The starting design was a nanobody directed at a DUF2218 domain-containing protein from Alphaproteobacteria. All structures and binding outcomes described here came from computation, not measurement.

Target sequence: MYSKSVNYKFTSFTSAKIAAGHCTEYLSRHVVKLEMTSLTITVSKESEVSISANFDDISNLKKFDGLVSSLVSELRDAFDFKENNKSSVCVFNYQKETTVDTVKLN

Starting design: EVQLVESGGGLVQPGRSLTLSCAASGFTISTRLFGWYRQAPGKQRELVAAIFRGSTVSADSVKGRFTISRDNAKNSIYLQMNSLRPEDTALYYCARDNYNPDNEITVWGQGTQVTVSS

Modelled complex:
């Protein structure tokens, strides 16, 4: 299992919230096609948006990198932020039988 | 020429609804960041709601009552204001925002007055 972590540090909590919504709209459409085993997007009080996606096949992680590149380009049109990206091999994963209460995504 | 023109303000009773409009000209709105702001007498201008593509945010003071939206075909941004309260009385502005200071400057409309009173 391979993991991609992306962190965006925004200039304000308001901009982070708006950007997190767009990240969700943009990435959630690709969960099935890219066979993501998980996708988690969070926003913090420190104005950070964190995106974590897991893959069984590294070729799908590489396709995800292309989506992230396009997403960053869209965000740069209106937002100033620092980005930090990491690819990792998963060494331990635990999930409860039921995940967080879900909103159906397109 | 880039312009934003607000309309739809007026005098309304508490509990009523009002829709503000912001007509944009000189640019297309579909990929831009917009905000509705308000300024009451003696107070600082505050963000009420913002929209970027399909993502929206609202200030805590208006959450659940105000909804920002856009119509790309009419090149317009809207603020639906429900359950209006006297404290919502203010001059309301539409703005094309940019939180990236190295790029475009913010464009402001002239404002439309909303007065909520018995």
């Amino acid at each position: 299992m391979y993991s991609k972590s992306v962190n965006y540090k925004f200039t304000s909590f308001t901009s982070a919230k708006i950007a997190a919504g767009h990240c969700t709209e943009y990435l959630s459409r690709h969960v099935v096609k890219l066979e993501m085993t998980s996708l988690t997007i969070t926003v913090s009080k420190e104005s950070e948006v964190s995106i974590s996606a897991n893959f069984d096949d590294i070729s799908n992680l590489k396709k995800f990198d292309g989506l992230v590149s396009s997403l960053v380009s869209e965000l740069r049109d209106a937002f100033d932020f620092k980005e930090n990206n990491k690819s990792s091999v998963c060494v331990f994963n635990y999930q409860k039988e039921t995940t967080v209460d879900t909103v159906k995504l397109n | 020429e880039v312009q934003l023109v607000e309309s739809g303000g007026g005098l309304v009773q508490p509990g009523r609804s009002l829709t503000l409009s912001c007509a944009a000209s000189g640019f297309t709105i579909s990929t831009r960041l917009f905000g509705w702001y308000r300024q009451a007498p003696g107070k600082q201008r505050e963000l009420v709601a913002a929209i970027f593509r399909g993502s929206t945010v609202s200030a805590d003071s208006v959450k659940g009552r105000f909804t920002i939206s856009r119509d790309n075909a009419k090149n317009s941004i809207y603020l639906q204001m429900n359950s209006l309260r006297p404290e919502d009385t203010a001059l309301y502005y539409c703005a094309r925002d940019n939180y990236n200071p190295d790029n475009e400057i913010t464009v402001w409309g002239q404002g439309t007055q909303v007065t909520v009173s018995s």

The nanobody sat across two helical stretches of the target and an adjoining loop. Its Leu33 in CDR1 and Ala50 and Phe52 in CDR2 covered a hydrophobic patch formed by target Ile18, Leu75, Ala78 and Phe79. Also in CDR2, Arg53 formed a salt bridge with target Glu74, Ser55 hydrogen-bonded to the backbone of target Ile18, and Val57 lay against target Lys17 and Ile18. In CDR3, Tyr99, Asn100 and Pro101 followed the target from Arg76 to Asp80, with hydrogen bonds to its backbone.

## Trial 1: positions 53, 100 and 101

With p.Arg53Asn, p.Asn100Tyr and p.Pro101Asn, binding was predicted to be severely compromised relative to the starting design. The variant could not be placed reliably, so its contacts were unknown. Neutral asparagine could not have kept the salt bridge to target Glu74, and tyrosine may have fitted poorly where binder Asn100 had bonded to the backbone of target Arg76.

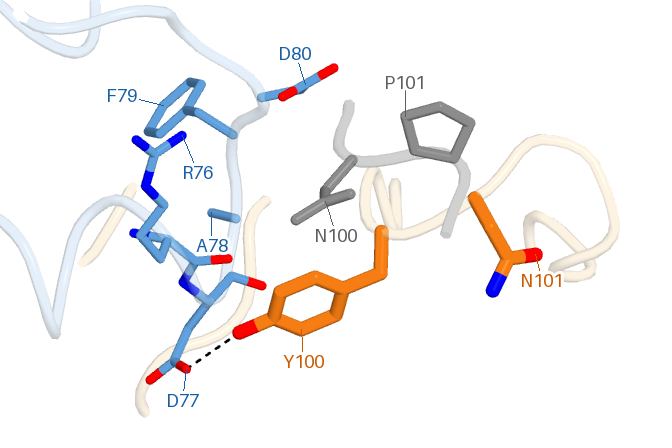
Substitutions p.Asn100Tyr and p.Pro101Asn beside target Arg76 to Asp80, with old side chains gray, new ones orange and target residues blue. In every panel, a dashed line is a polar contact in that particular model; only those that persist from model to model count as bonds in the text.

## Trial 2: positions 33 and 53

The binder with p.Leu33Val and p.Arg53Tyr was a stronger predicted hit than the starting design. Tyr53 gave up the salt bridge but still lay against target His22 and Glu74, a surface that may suit a flat ring. The shorter Val33 kept target Phe79 while losing Ile18 and Ala78. Elsewhere, binder framework residue Lys63 gained a hydrogen bond to target Asn106, and binder Tyr99 lost its backbone bond to target Ala78. Both substitutions were carried forward in the best design so far, their separate contributions unresolved.

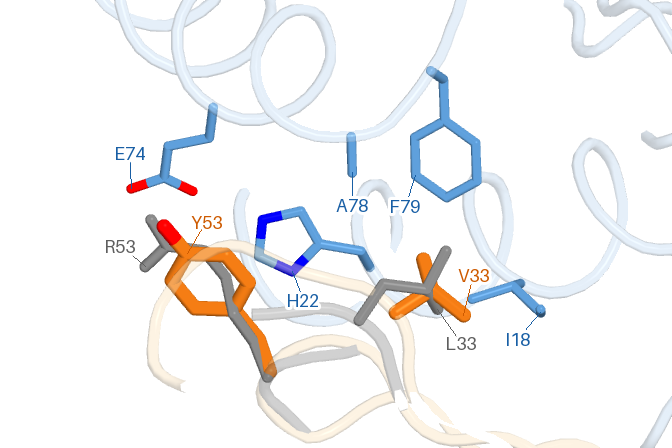
Substitutions p.Arg53Tyr and p.Leu33Val with target Ile18, His22, Glu74, Ala78 and Phe79.

## Trial 3: positions 53 and 55

Relative to the best design so far, p.Tyr53Trp and p.Ser55Asp made the modelled interaction much weaker. No dependable pose emerged. Binder Ser55 had hydrogen-bonded to the backbone of target Ile18, and charged aspartate cannot donate such a bond. Tryptophan may also have been too bulky beside target His22 and Glu74.

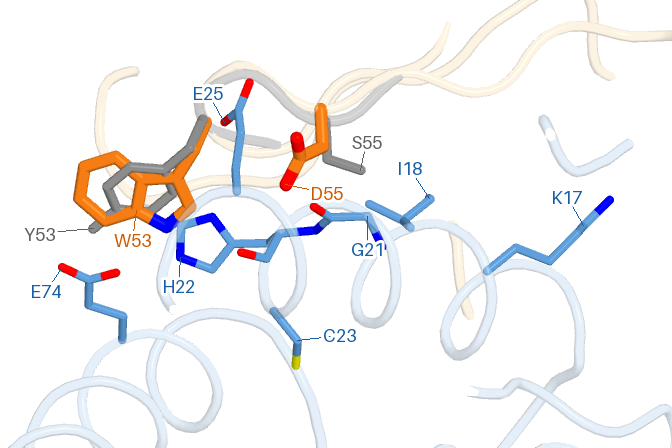
Substitutions p.Ser55Asp and p.Tyr53Trp laid onto the earlier design's pose, near target Ile18, Gly21, His22 and Glu74.

## Trial 4: positions 52, 55, 58 and 99

Introducing p.Phe52Tyr, p.Ser55His, p.Ser58Tyr and p.Tyr99His was expected to impair binding greatly compared with the best design so far. The variant's position on the target was uncertain. Possible causes included a hydroxyl added to binder Phe52 in largely hydrophobic surroundings, and a ring crowded into the space binder Ser55 had occupied against target Gly21.

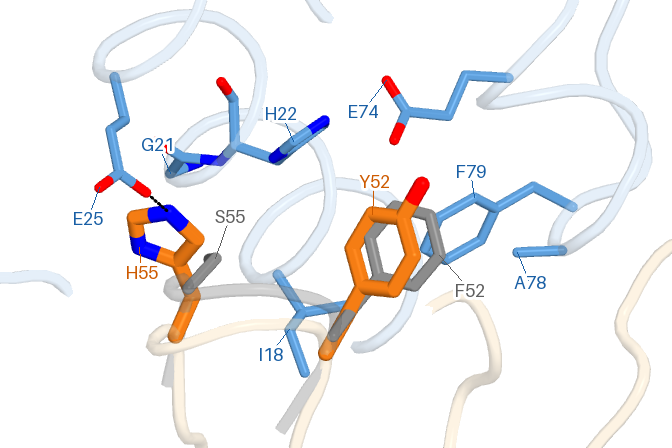
Substitutions p.Phe52Tyr and p.Ser55His with target Ile18, Gly21, His22 and Phe79.

## Trial 5: positions 57, 99, 100 and 103

The binder carrying p.Val57Tyr, p.Tyr99Thr, p.Asn100Tyr and p.Asn103Tyr was a far weaker computed hit than the best design so far. Thr99 lost the tyrosine's packing against target Ser15 and Phe79 and its backbone bond to target Asp80. Binder Tyr100 lost the bond to target Arg76 and the contact with Phe79. Binder Tyr57 kept the same neighbours, and Tyr103 reached target Asp80, apparently too little to offset the loosening of CDR3.

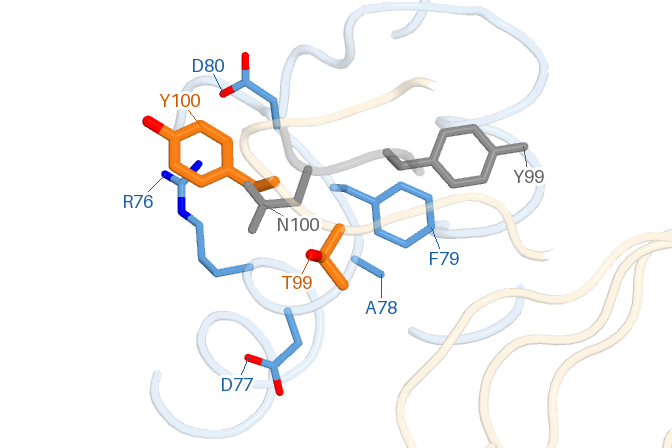
Substitutions p.Tyr99Thr and p.Asn100Tyr beside target Arg76 to Asp80, with the old binder laid onto the new pose.

## Trial 6: positions 50, 52 and 99

Against the best design so far, p.Ala50Tyr, p.Phe52Trp and p.Tyr99Leu made the predicted interaction much weaker. Both larger CDR2 residues extended their reach, Tyr50 to target Thr14 and Trp52 to target Ala19, Glu74 and Leu75. Binder Leu99 kept target Phe79 but lost Ser15 and the backbone bond to Asp80. Those losses may have outweighed the added packing, or the new rings may have crowded the interface.

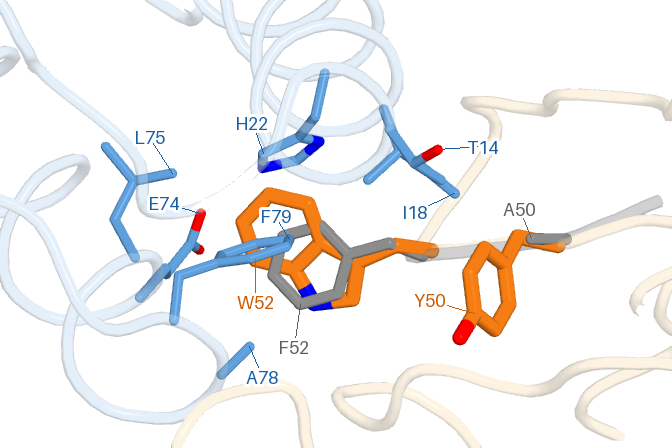
Substitutions p.Phe52Trp and p.Ala50Tyr with target Thr14, Ile18, His22, Leu75 and Phe79.

## Trial 7: positions 31, 54, 55 and 103

With p.Thr31Asp, p.Gly54Asp, p.Ser55Asp and p.Asn103Asp, binding was predicted to fall far below that of the best design so far. No reliable complex was obtained. Binder Thr31 had grazed target Asp77, and binder Gly54 had grazed target Glu25, so charge repulsion was a plausible cause, along with removal of the binder's Ser55 hydroxyl.

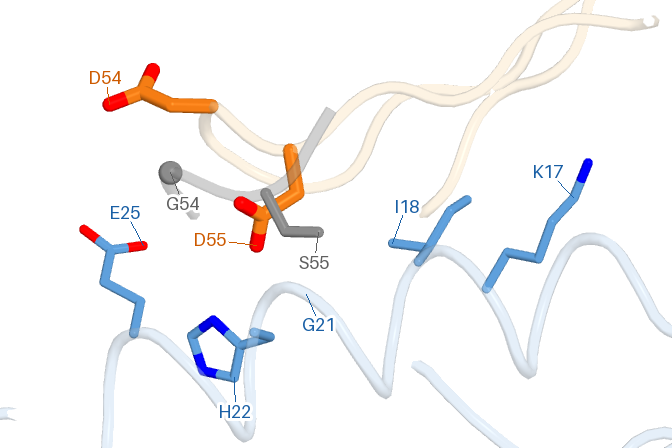
Substitutions p.Ser55Asp and p.Gly54Asp with target Ile18, Gly21, His22 and Glu25.

## Trial 8: positions 33 and 52

The binder with p.Val33Ile and p.Phe52Met was a much weaker predicted hit than the best design so far. Although both substitutions stayed hydrophobic, its placement was unresolved. Binder Phe52 had nestled among target Ile18, His22, Ala78 and Phe79, where flexible methionine may have been a poor replacement for a rigid ring. A contribution from the isoleucine could not be excluded.

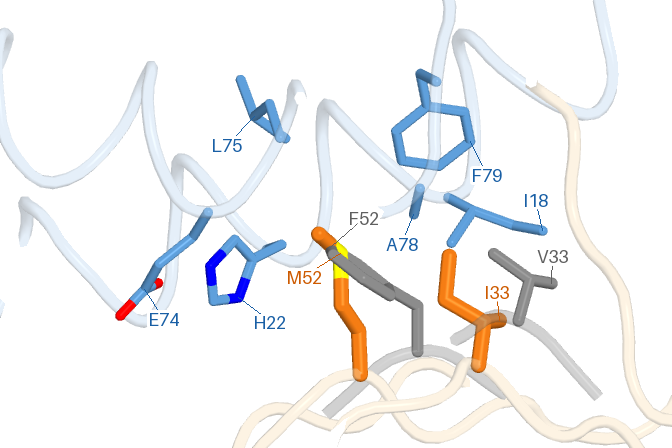
Substitutions p.Phe52Met and p.Val33Ile with target Ile18, His22, Ala78 and Phe79.

## Trial 9: positions 32, 58 and 103

Relative to the best design so far, p.Arg32Gly, p.Ser58Tyr and p.Asn103Met made the computed interaction weaker. Gly32 lost the arginine's hydrogen bond to the backbone of target Asp77, against which binder Met103 now rested. Binder Tyr58, like the serine, only brushed target Asn106. Glycine may have made CDR1 more flexible, with little compensation from these peripheral contacts.

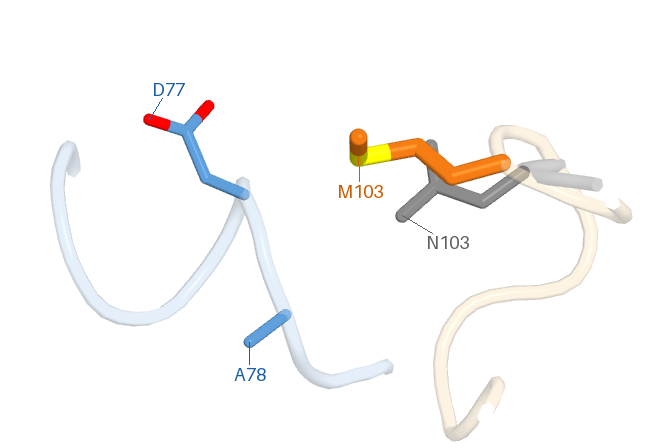
Substitution p.Asn103Met beside target Asp77 and Ala78.

## Trial 10: positions 32, 53, 100 and 103

Making p.Arg32Tyr, p.Tyr53Gly, p.Asn100Phe and p.Asn103Asp in the best design so far was expected to compromise binding severely. The new contacts could not be established. Glycine removed the ring that had met target His22 and Glu74, and phenylalanine had no polar group to bond with the backbone of target Arg76. Either loss could have mattered.

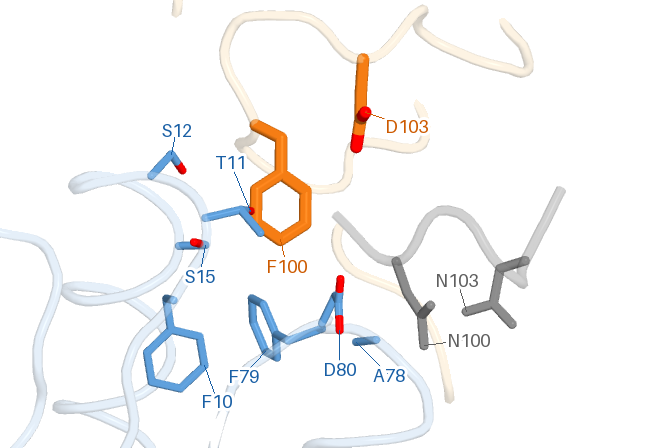
Substitutions p.Asn100Phe and p.Asn103Asp laid onto the earlier design's pose, near target Ser12, Ser15, Phe79 and Asp80.

## Trial 11: positions 32, 58, 100 and 101

The binder bearing p.Arg32His, p.Ser58Tyr, p.Asn100Trp and p.Pro101Tyr was a far weaker modelled hit than the best design so far. Its Trp100 touched target Phe79 and its Tyr101 touched target Asp80, but His32 and Tyr58 made no lasting contact. Hydrogen bonds to target Arg76, Asp77 and Asn106 disappeared, and binder Tyr99 left target Ser15. The large rings may have kept CDR3 from following the target backbone closely.

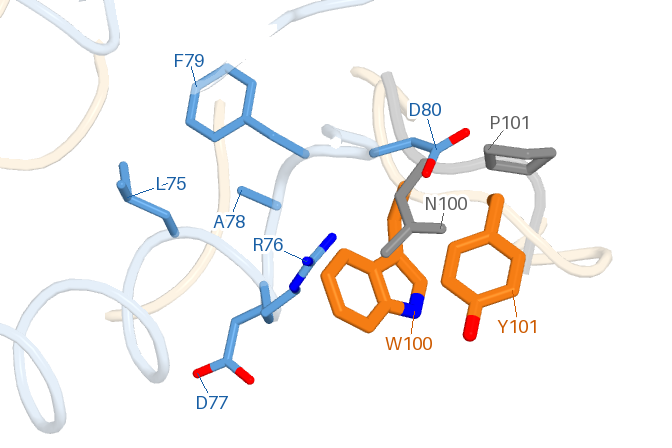
Substitutions p.Asn100Trp and p.Pro101Tyr beside target Leu75 to Asp80.

## Trial 12: positions 33, 55 and 99

Compared with the best design so far, p.Val33Lys, p.Ser55Ala and p.Tyr99Asn made the predicted interaction much weaker. Lys33 brought a charged side chain against target Phe79, while binder Ala55 kept its packing but lost the bond to target Ile18. Binder Asn99 hydrogen-bonded to target Ser15, but neither it nor binder Asn100 now covered target Phe79, and the bond to target Asn106 vanished. Poorer burial of the hydrophobic patch was a likely contributor.

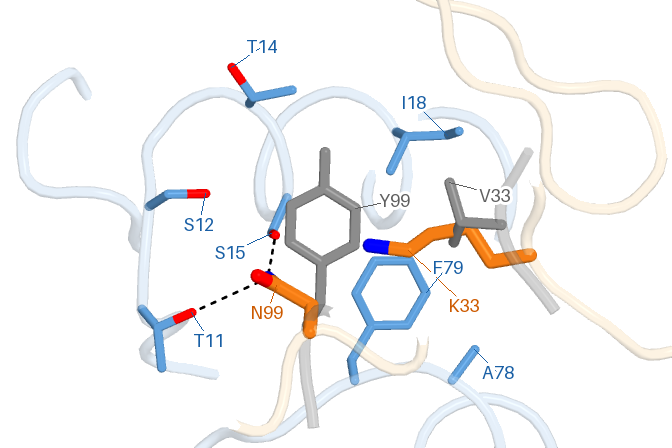
Substitutions p.Tyr99Asn and p.Val33Lys with target Ser15, Ile18, Ala78 and Phe79.

## Trial 13: positions 33, 53, 54 and 103

With p.Val33Leu, p.Tyr53Arg, p.Gly54Ser and p.Asn103Asp, binding was predicted to be far poorer than for the best design so far. The reversions restored contact with target Ala78 and the salt bridge to target Glu74. Binder Ser54 only skimmed target Glu25, and binder Asp103 made no stable contact. Meanwhile, binder Lys63 lost its bond to target Asn106, and binder Asn100 left target Phe79. The salt bridge apparently could not compensate for the other changes.

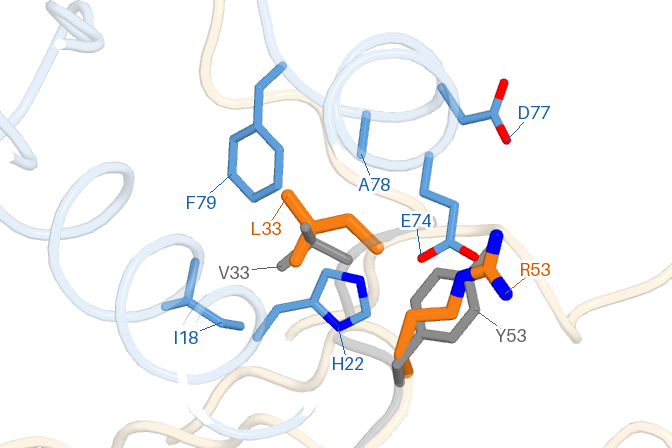
Substitutions p.Tyr53Arg and p.Val33Leu with target His22, Glu74, Ala78 and Phe79.

## Trial 14: positions 53 and 57

The binder with p.Tyr53Asn and p.Val57Met was a much weaker computed hit than the best design so far. Asn53 reached target His22 but not Glu74, and binder Met57 stayed against target Lys17 and Ile18. Packing around Ile18 shifted: binder Ala50 and Tyr99 gained it, Phe52 and Ser55 lost it, and the Ser55 hydrogen bond broke. This suggested that CDR2 had settled less favorably.

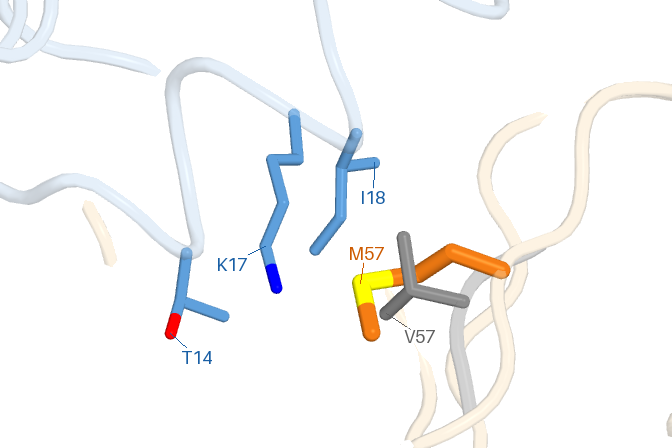
Substitution p.Val57Met beside target Thr14, Lys17 and Ile18.

## Trial 15: positions 33, 52, 100 and 101

Relative to the best design so far, p.Val33Leu, p.Phe52Trp, p.Asn100Arg and p.Pro101Ser made the predicted interaction stronger. Ser101 hydrogen-bonded to target Asp80 through both its side chain and its backbone, where proline, lacking an amide hydrogen, had only packed. Binder Arg100 lost the bond to target Arg76 but lay along Ala78, Phe79 and Asp80, where its charge may have suited the acidic surface. Binder Trp52 added target Glu74 and Leu75, while binder Leu33 stayed on target Phe79.

Binder Tyr99 also reached target Ile18 and moved its backbone bond from target Asp80 to Ala78. Binder Tyr53 left target Glu74, and the bond to target Asn106 was lost. All four substitutions were carried forward, and none could be credited alone.

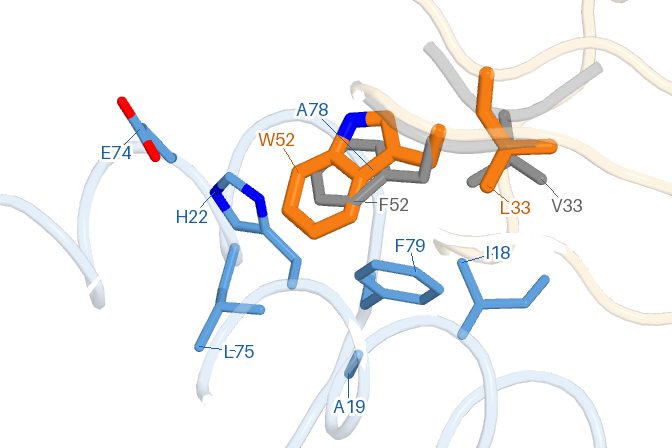
Substitutions p.Phe52Trp and p.Val33Leu with target Ile18, His22, Glu74, Leu75 and Phe79.

## Trial 16: positions 32, 52 and 105

Adding p.Arg32Tyr, p.Trp52Phe and p.Ile105Asp to that new best design was predicted to improve binding. Phe52 kept all of the tryptophan's partners except target Glu74, which binder Tyr53 regained. Binder Leu33 reached target Ala78, and binder Lys63 bonded to target Asn106 again. The smaller ring may have let its neighbours settle. Binder positions 32 and 105 had no persistent contacts before or after, leaving their roles unexplained. All three substitutions were kept.

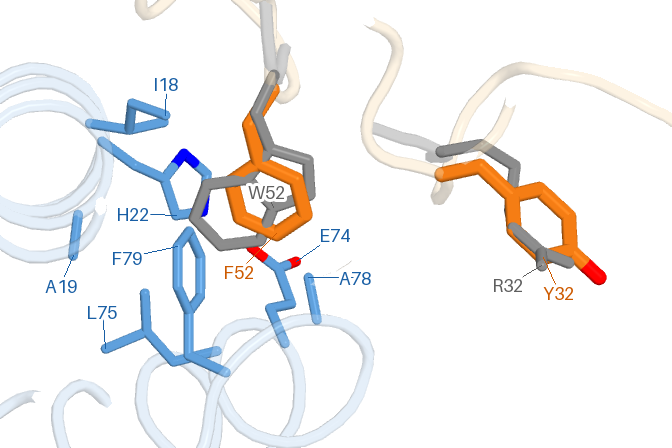
Substitutions p.Trp52Phe and p.Arg32Tyr with target Ile18, His22, Glu74, Leu75 and Phe79.

## Trial 17: positions 53, 98 and 100

The binder with p.Tyr53Pro, p.Asn98Tyr and p.Arg100Phe was a far weaker predicted hit than the best design so far. It had no trustworthy pose. Proline may have distorted CDR2, and tyrosine may have crowded target Ala78. Phenylalanine also removed the charge of binder Arg100 and the hydrogen bond it had by then formed with the backbone of target Arg76.

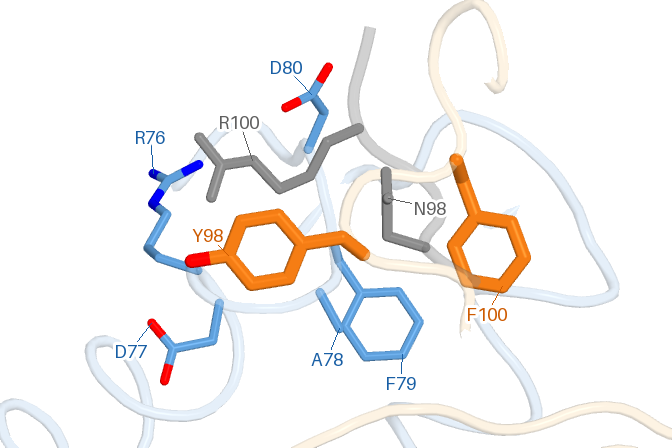
Substitutions p.Arg100Phe and p.Asn98Tyr laid onto the earlier design's pose, beside target Arg76 to Asp80.

## The resulting design

The best design overall came from trial 16, with a confidently modelled interface and far better predicted binding than the start. Its net substitutions were p.Arg32Tyr, p.Arg53Tyr, p.Asn100Arg, p.Pro101Ser and p.Ile105Asp.

Final design: EVQLVESGGGLVQPGRSLTLSCAASGFTISTYLFGWYRQAPGKQRELVAAIFYGSTVSADSVKGRFTISRDNAKNSIYLQMNSLRPEDTALYYCARDNYRSDNEDTVWGQGTQVTVSS

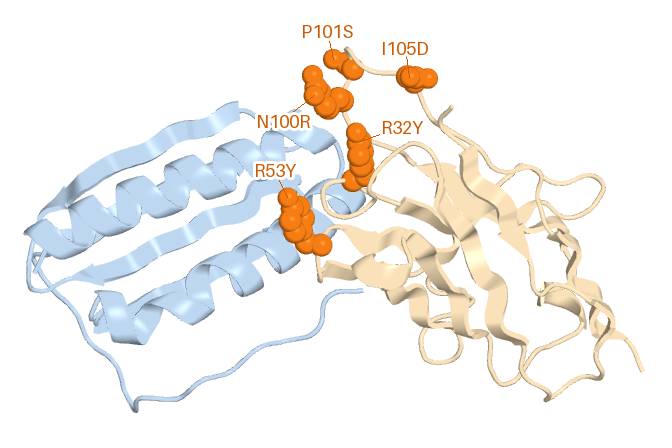
The whole final complex, with the target pale blue, the binder pale orange and side chains that differ from the start as orange spheres.

Because every trial combined substitutions, preferences at single positions remained inferences. The predictions favored hydrophobic cover for target Ile18, Leu75, Ala78 and Phe79: leucine or valine at binder position 33, phenylalanine at 52 (tryptophan was tolerated in one setting) and tyrosine at 99. Along the helices, they favored binder Tyr53 against target His22 and Glu74, a small hydrogen-bond donor, serine, at binder position 55, and retention of the neighbouring Gly54 and Val57. Near target Asp80, they favored a CDR3 that bonded to the target backbone and carried polar side chains, as with Arg100 and Ser101.

The predictions disfavored combinations that put aspartate at binder position 54 or 55, lysine at 33 or an aromatic ring at 100, and every combination that replaced binder Tyr53, Ser55 or Tyr99.